A protein surface rich in lysine and arginine poses a mixed chemical problem. These side chains end in positive charges but have long, greasy stems, so a binder can meet them with acids, hydrogen bonds or nonpolar packing. The site considered here, on the archaeal signal recognition particle 19 kDa protein, also includes leucine and phenylalanine and spans both helices and loops. The binder is a 112-residue nanobody. All structures and binding outcomes below are computed predictions, not measurements.

Target sequence: MARREYNDIILWPEYFDSGISRKKGRRVSKELSVTSPSCEDIFNVCRRLSLNPELEKGRAHPSRWYDPKGRVKVMKKFSKSETIIKVAKALSSRKK

Starting nanobody: EVQLVESGGGLVQAGGSLRLSCVASGITIKGNILAWYRQPPGNERDWVATITGSQTNAADSVKGRFTVSRDNAKNTLYLQMNSLEPEDTATYYCWDLDSAIWGQGTLVTVSS

Folding the sequences together gives this model.
Amino acid sequence: MARREYNDIILWPEYFDSGISRKKGRRVSKELSVTSPSCEDIFNVCRRLSLNPELEKGRAHPSRWYDPKGRVKVMKKFSKSETIIKVAKALSSRKK
Amino acid sequence: EVQLVESGGGLVQAGGSLRLSCVASGITIKGNILAWYRQPPGNERDWVATITGSQTNAADSVKGRFTVSRDNAKNTLYLQMNSLEPEDTATYYCWDLDSAIWGQGTLVTVSS
């Protein structure tokens, strides 16, 4: 395993948030999104998926600098696009 | 048509072992992210263990006792459960992340 900063994928809560427009940072369809996901939720999902996550509280998405919601760094095992979709699916798997 | 079929559940005494199987059809499990969840009576579905490529992870409550594995030739996911406790009583489900398909579940009852 090589944990290097230039190989890590950054996952922002905005990527998965049903209340955020794509212009403001959402990266998945509303069908795959969840309401107000925390960076802790994302971290736990990434841990379950064995993506070697690191939680970085206090960081703000560049387009939303005024609202720091944290971020999660994960080891790159899939492309960034694939990783985002996999995490979104795992975040929503708690629905019945 | 994608299907996941769990089997191997049953009644077992505390301290015993069971191996659960999840046979997939309509998808190839090689390379997929697959997981076991369980739903105790009257409770929400809880994550148990996940296999991602060759790596596995398990919930703290079962770590060291439960092992997830897969047999690509049989297109089957396994959960080996050792040192079973009454708190492990639940319906166990397998889940494929990419297809988002759940199996129907297999009941495990652990008696003291």

Residues are numbered sequentially along each chain, without an antibody numbering scheme. Each round mutates the template, the best nanobody so far, and is compared with it.

## Round 1: position 57

Mutating asparagine 57 to threonine, in CDR2, leaves predicted affinity about the same. Asn57 hydrogen-bonds to the backbone of target Arg47, whereas threonine bonds to the backbone of Arg48 and packs against that residue. The exchange appears even, and the template keeps asparagine.

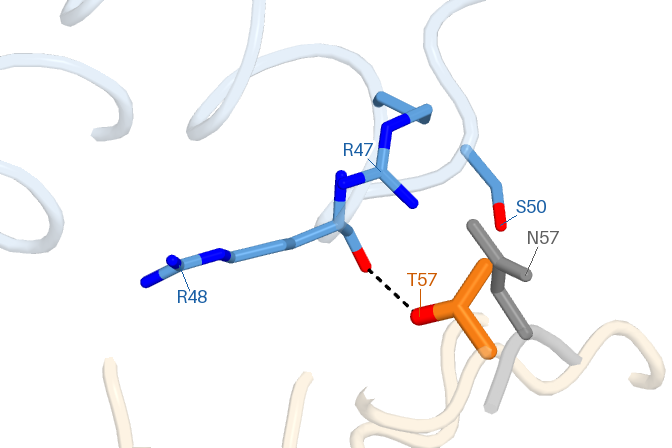
Asparagine 57 to threonine, with the old side chain gray, the new one orange, and target Arg47, Arg48 and Ser50 blue. Here and below, any dashes link polar atoms that lie close in one sampled model; some don't hold up in repeat predictions, and the text doesn't count them.

## Round 2: position 98

With aspartate 98 changed to tyrosine, in CDR3, predicted affinity falls sharply. Asp98 forms a salt bridge with target Lys86 and a backbone hydrogen bond to Lys89. The mutant has no reliable modelled placement, plausibly because a bulky, neutral ring cannot replace the charge pair. Aspartate stays.

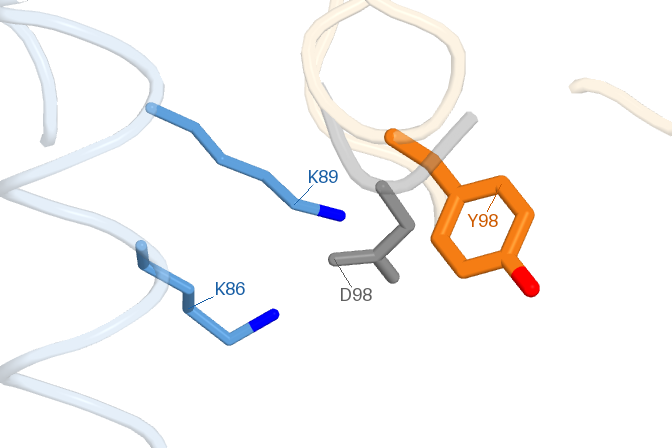
Aspartate 98 to tyrosine, beside target Lys86 and Lys89.

## Round 3: position 50

Changing threonine 50 to glutamate, in CDR2, gives a nanobody predicted to bind far more weakly. Thr50 lies against target Arg48 and Leu49 and hydrogen-bonds to the Arg48 backbone. An acid might seem to suit arginine, but no dependable complex emerges, perhaps because the charge would be buried beside leucine. The mutation is discarded.

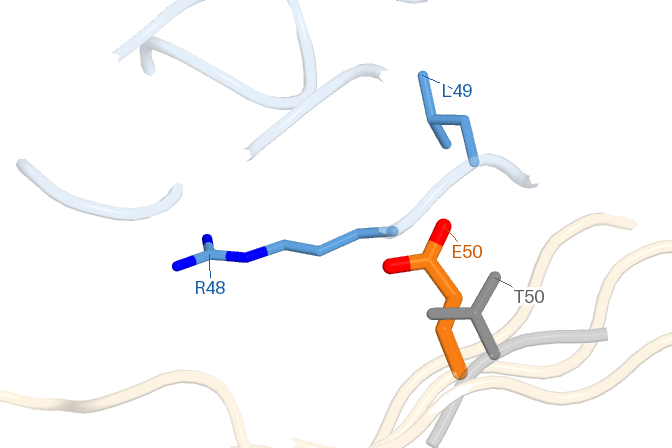
Threonine 50 to glutamate, beside target Arg48 and Leu49.

## Round 4: position 32

Asparagine 32 to lysine, in CDR1, makes little difference to predicted affinity. Neither residue keeps steady contact with the target. The nanobody's Thr50 loses its hydrogen bond to the target's Arg48 backbone, which suggests that bond is dispensable. The template is unchanged.

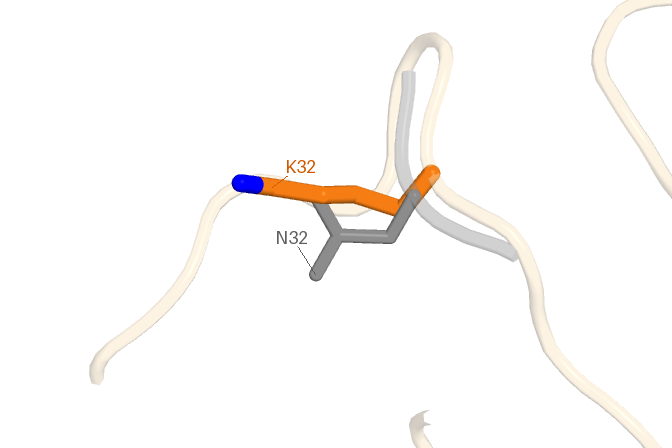
Asparagine 32 to lysine, with no target residue near enough to draw.

## Round 5: position 52

When threonine 52 becomes valine, in CDR2, predicted affinity rises. Threonine hydrogen-bonds to the backbone of target Leu49 and touches Phe78; valine, similar in shape but nonpolar, packs on Leu49 instead. The nanobody's Ile33 also gains contact with target Lys86, and its Trp102 with target Ser93. Better hydrophobic seating probably outweighs the lost bond, and Val52 enters the template.

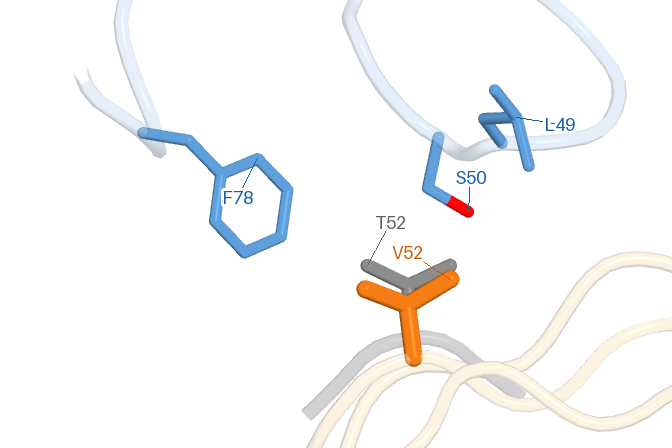
Threonine 52 to valine, among target Leu49, Ser50 and Phe78.

## Round 6: position 52

Valine 52 to methionine lowers predicted affinity. The longer side chain leaves target Leu49 for Ser50, Lys77 and Phe78, while the nanobody's Ile33 loses target Lys86. Touching more residues apparently does not make up for the compact fit, so valine remains.

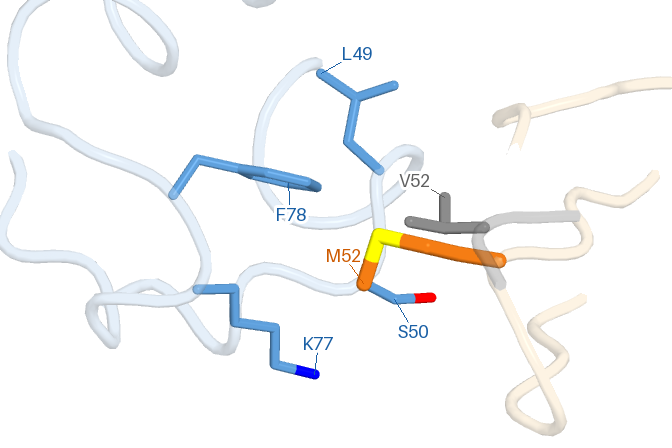
Valine 52 to methionine, among target Leu49, Ser50, Lys77 and Phe78.

## Round 7: position 55

Predicted affinity holds steady when glutamine 55, in CDR2, is mutated to threonine. Glutamine hydrogen-bonds to target Lys77, while the shorter threonine only grazes Lys77 and Ser50. That bond seems to contribute little, and the template keeps glutamine.

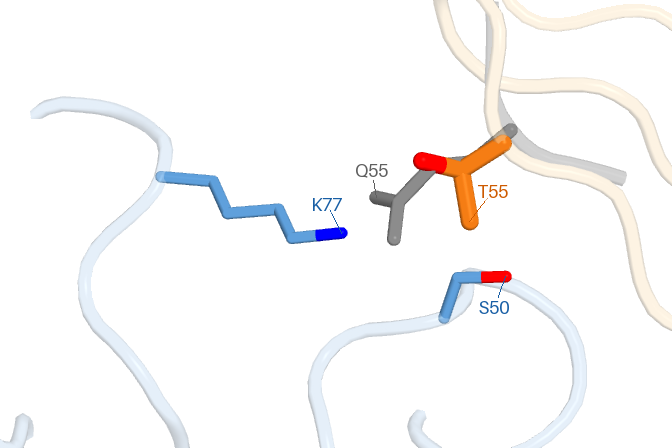
Glutamine 55 to threonine, near target Ser50 and Lys77.

## Round 8: position 52

The valine 52 to proline mutant is predicted to bind much more weakly. Proline gives up target Leu49 and merely brushes Ser50. The nanobody's Ile33 loses target Lys86, and its Gln55 loses the bond to target Lys77. New contacts from nanobody Asn57 and Leu97 do not compensate. Proline's rigid ring may distort the loop, and valine is retained.

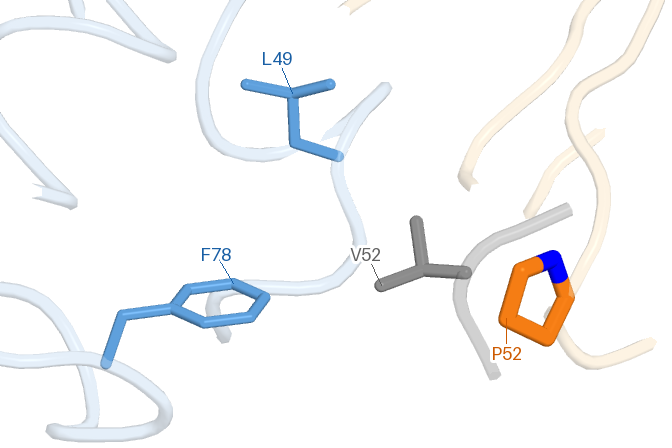
Valine 52 to proline, near target Leu49 and Phe78.

## Round 9: position 100

Mutating alanine 100 to serine, in CDR3, raises predicted affinity. Alanine has no steady target contact, and serine only just reaches target Lys89. A hydroxyl may suit this polar edge, though so faint a contact does not fully explain the gain. Ser100 joins the template.

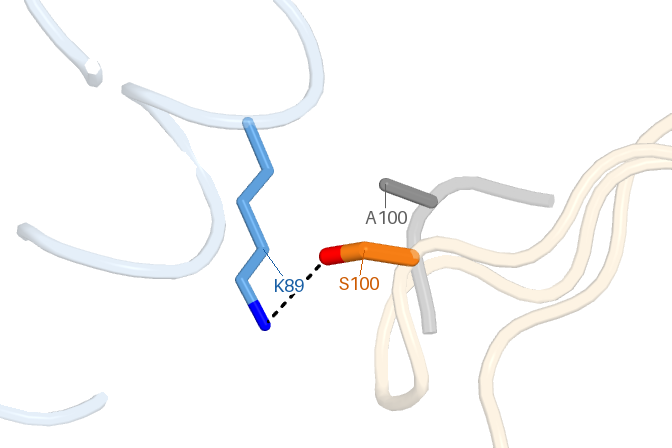
Alanine 100 to serine, near target Lys89.

## Round 10: position 52

With valine 52 changed to leucine, the nanobody is predicted to bind more weakly. Leucine rests on target Phe78 instead of Leu49, and nanobody Ile33 again loses target Lys86. As with methionine, extra length seems to spoil the fit despite nonpolar chemistry. Valine stays.

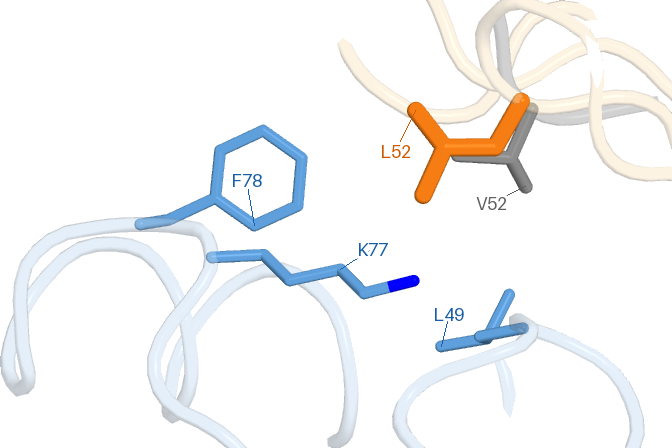
Valine 52 to leucine, among target Leu49, Lys77 and Phe78.

## Round 11: position 55

Glutamine 55 to methionine leaves predicted affinity essentially level. Methionine preserves the contact that glutamine now makes with target Ser50 but lacks its hydrogen bond to Lys77. Once more that bond appears expendable, and the template stands.

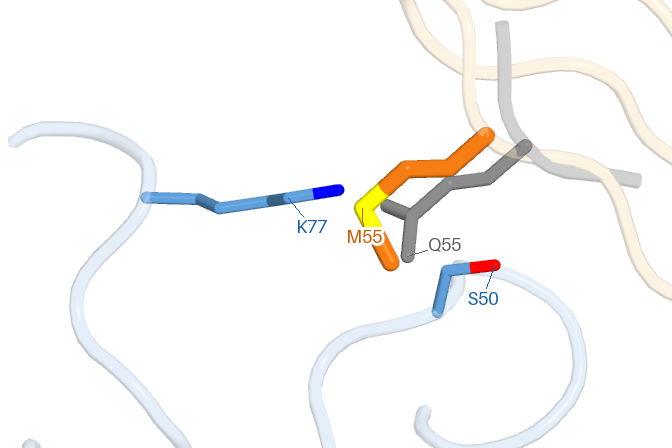
Glutamine 55 to methionine, near target Ser50 and Lys77.

## Round 12: position 97

On mutating leucine 97 to phenylalanine, in CDR3, predicted affinity falls steeply. Leu97 nestles against Lys86 and Lys89 on a target helix and makes a backbone hydrogen bond to Lys89. The mutant cannot be placed with confidence, possibly because a rigid ring is too large for this space. Leucine is kept.

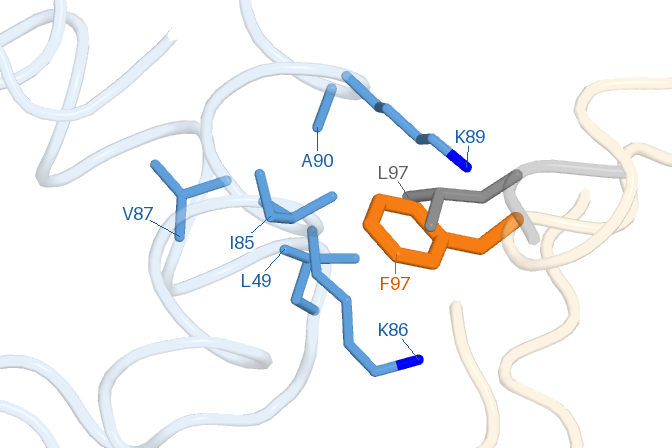
Leucine 97 to phenylalanine, with target Leu49, Lys86, Lys89 and Ala90 among its neighbors.

## Round 13: position 98

Aspartate 98 to glutamate has no clear effect on predicted affinity. Both acids form the salt bridge to target Lys86 and the backbone hydrogen bond to Lys89. Set beside the tyrosine result, this suggests that charge matters more than exact length. The template retains aspartate.

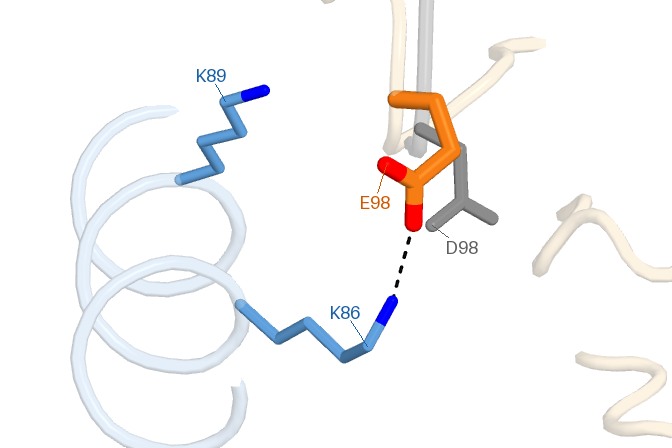
Aspartate 98 to glutamate, beside target Lys86 and Lys89.

## Round 14: positions 33, 50 and 98

Isoleucine 33 to arginine, threonine 50 to alanine and aspartate 98 to leucine together cause a large fall in predicted affinity. In the template, Ile33 of CDR1 packs against target Leu49, Phe78 and Lys86, Thr50 against Arg48, and Asp98 pairs with Lys86. No reliable complex results. Burying a positive charge, shrinking a packing residue and removing the acid could each hurt, but their effects cannot be separated. None is kept.

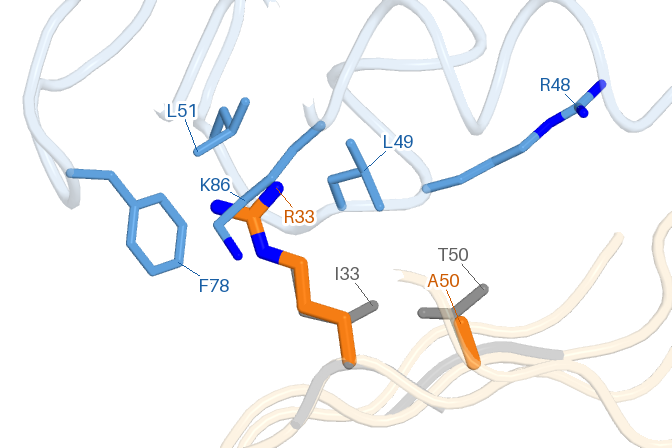
Isoleucine 33 to arginine and threonine 50 to alanine, laid onto the template's pose near target Arg48, Leu49, Phe78 and Lys86.

## Round 15: positions 50, 52 and 100

Combining threonine 50 to glutamate, valine 52 to tyrosine and serine 100 to lysine yields a nanobody predicted to bind far more weakly. The original residues touch target Arg48, Leu49 and, faintly, Lys89, respectively; the mutant's placement is uncertain. Glu50 was damaging alone in round 3 and may suffice here, so the other two cannot be judged. All three are dropped.

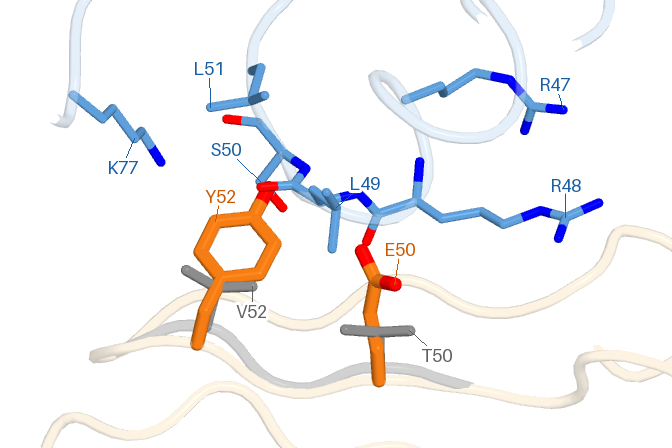
Threonine 50 to glutamate and valine 52 to tyrosine, laid onto the template's pose near target Arg48, Leu49, Ser50 and Lys77.

## Round 16: position 55

After glutamine 55 is changed to aspartate, predicted affinity stays about where it was. A salt bridge to target Lys77 replaces the hydrogen bond and the Ser50 contact, and nanobody Val52 picks up target Phe78. Water may compete for this charge pair, leaving little net benefit. Glutamine remains.

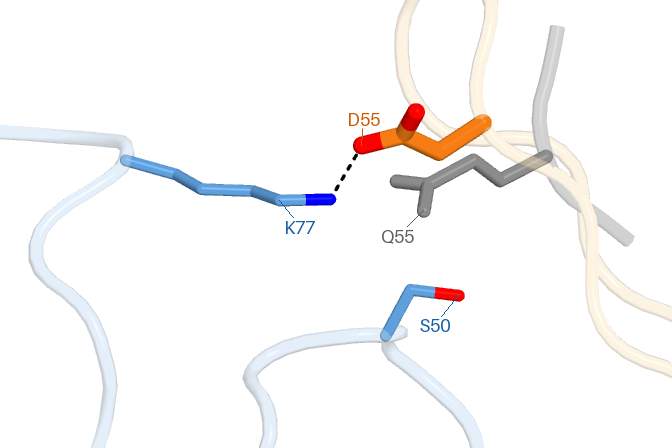
Glutamine 55 to aspartate, near target Ser50 and Lys77.

## Round 17: position 57

Asparagine 57 to threonine, now on a template carrying Val52 and Ser100, increases predicted affinity. Asparagine's hydrogen bonds to target Ser50 and the Arg47 backbone give way to a bond with the Arg48 backbone and packing against Arg48 and Ser50. The same mutation was neutral in round 1, so the intervening changes may have positioned the loop to benefit. Thr57 is adopted.

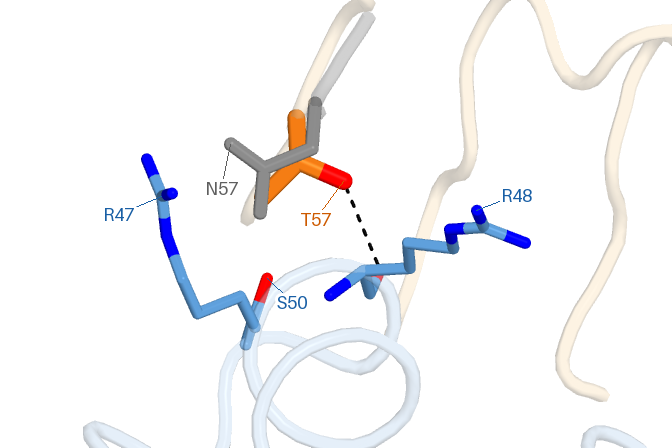
Asparagine 57 to threonine, beside target Arg47, Arg48 and Ser50.

## Round 18: positions 50, 58 and 99

With threonine 50 to isoleucine, alanine 58 to tyrosine and serine 99 to alanine, the nanobody is predicted to bind more tightly. Ile50 extends threonine's packing on target Arg48 to include Leu49. Positions 58 and 99 make no steady target contact before or after. Nanobody Ser100 gains a hydrogen bond to target Lys89, and Leu97 gains a backbone bond to it. Added nonpolar packing is a plausible cause, but no mutation is isolated. All three are carried forward.

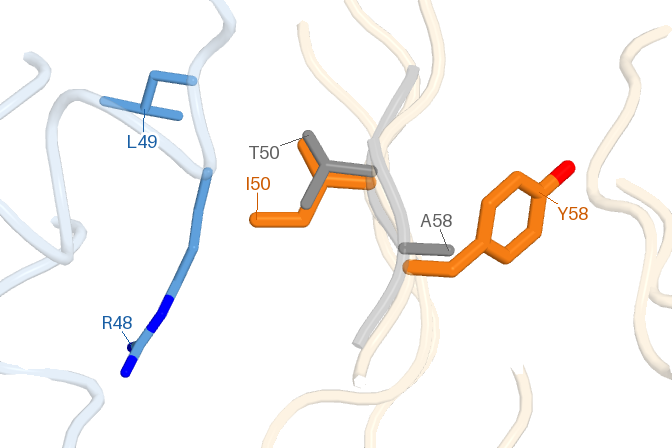
Threonine 50 to isoleucine and alanine 58 to tyrosine, with target Arg48 and Leu49.

## What the site favors

The best design carries Ile50, Val52, Thr57, Tyr58, Ala99 and Ser100. Its interface is modelled with confidence, and it is predicted to bind far more tightly than the starting nanobody.

Final nanobody: EVQLVESGGGLVQAGGSLRLSCVASGITIKGNILAWYRQPPGNERDWVAIIVGSQTTYADSVKGRFTVSRDNAKNTLYLQMNSLEPEDTATYYCWDLDASIWGQGTLVTVSS

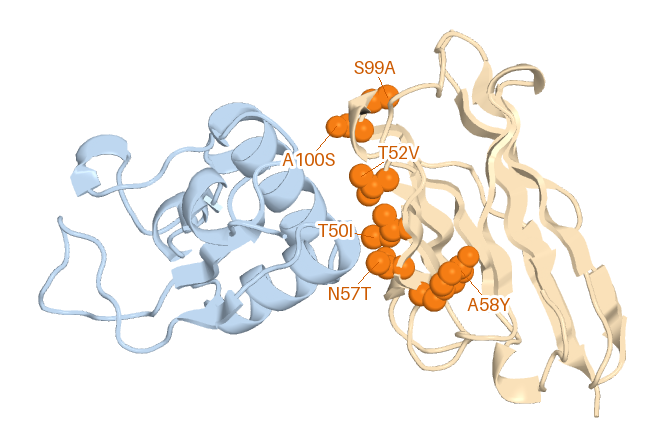
The final complex, with the target pale blue, the nanobody pale orange and side chains that differ from the start as orange spheres.

The predictions favor compact, branched, nonpolar side chains around target Leu49, supplied by nanobody Ile33, Ile50 and Val52; only valine's benefit is tested alone. The neighboring target Arg48 takes packing from nanobody Trp47, Ile50 and Thr57, with threonine also bonding to its backbone.

Along the target helix from Lys86 to Ser93, the predictions favor leucine at nanobody position 97, either acid at 98 to pair with Lys86, and serine at 100 near Lys89. Nanobody Trp95 and Tyr37 also contact this helix, though neither is varied. Position 55 tolerates several chemistries, and position 32 accepts lysine.

The predictions disfavor glutamate at 50, longer side chains or proline at 52, and aromatic replacements at 97 or 98. Despite the site's positive charge, adding an acid brings no predicted gain at either position tried, so the favored binder keeps its salt bridge to target Lys86 and otherwise relies on close fit.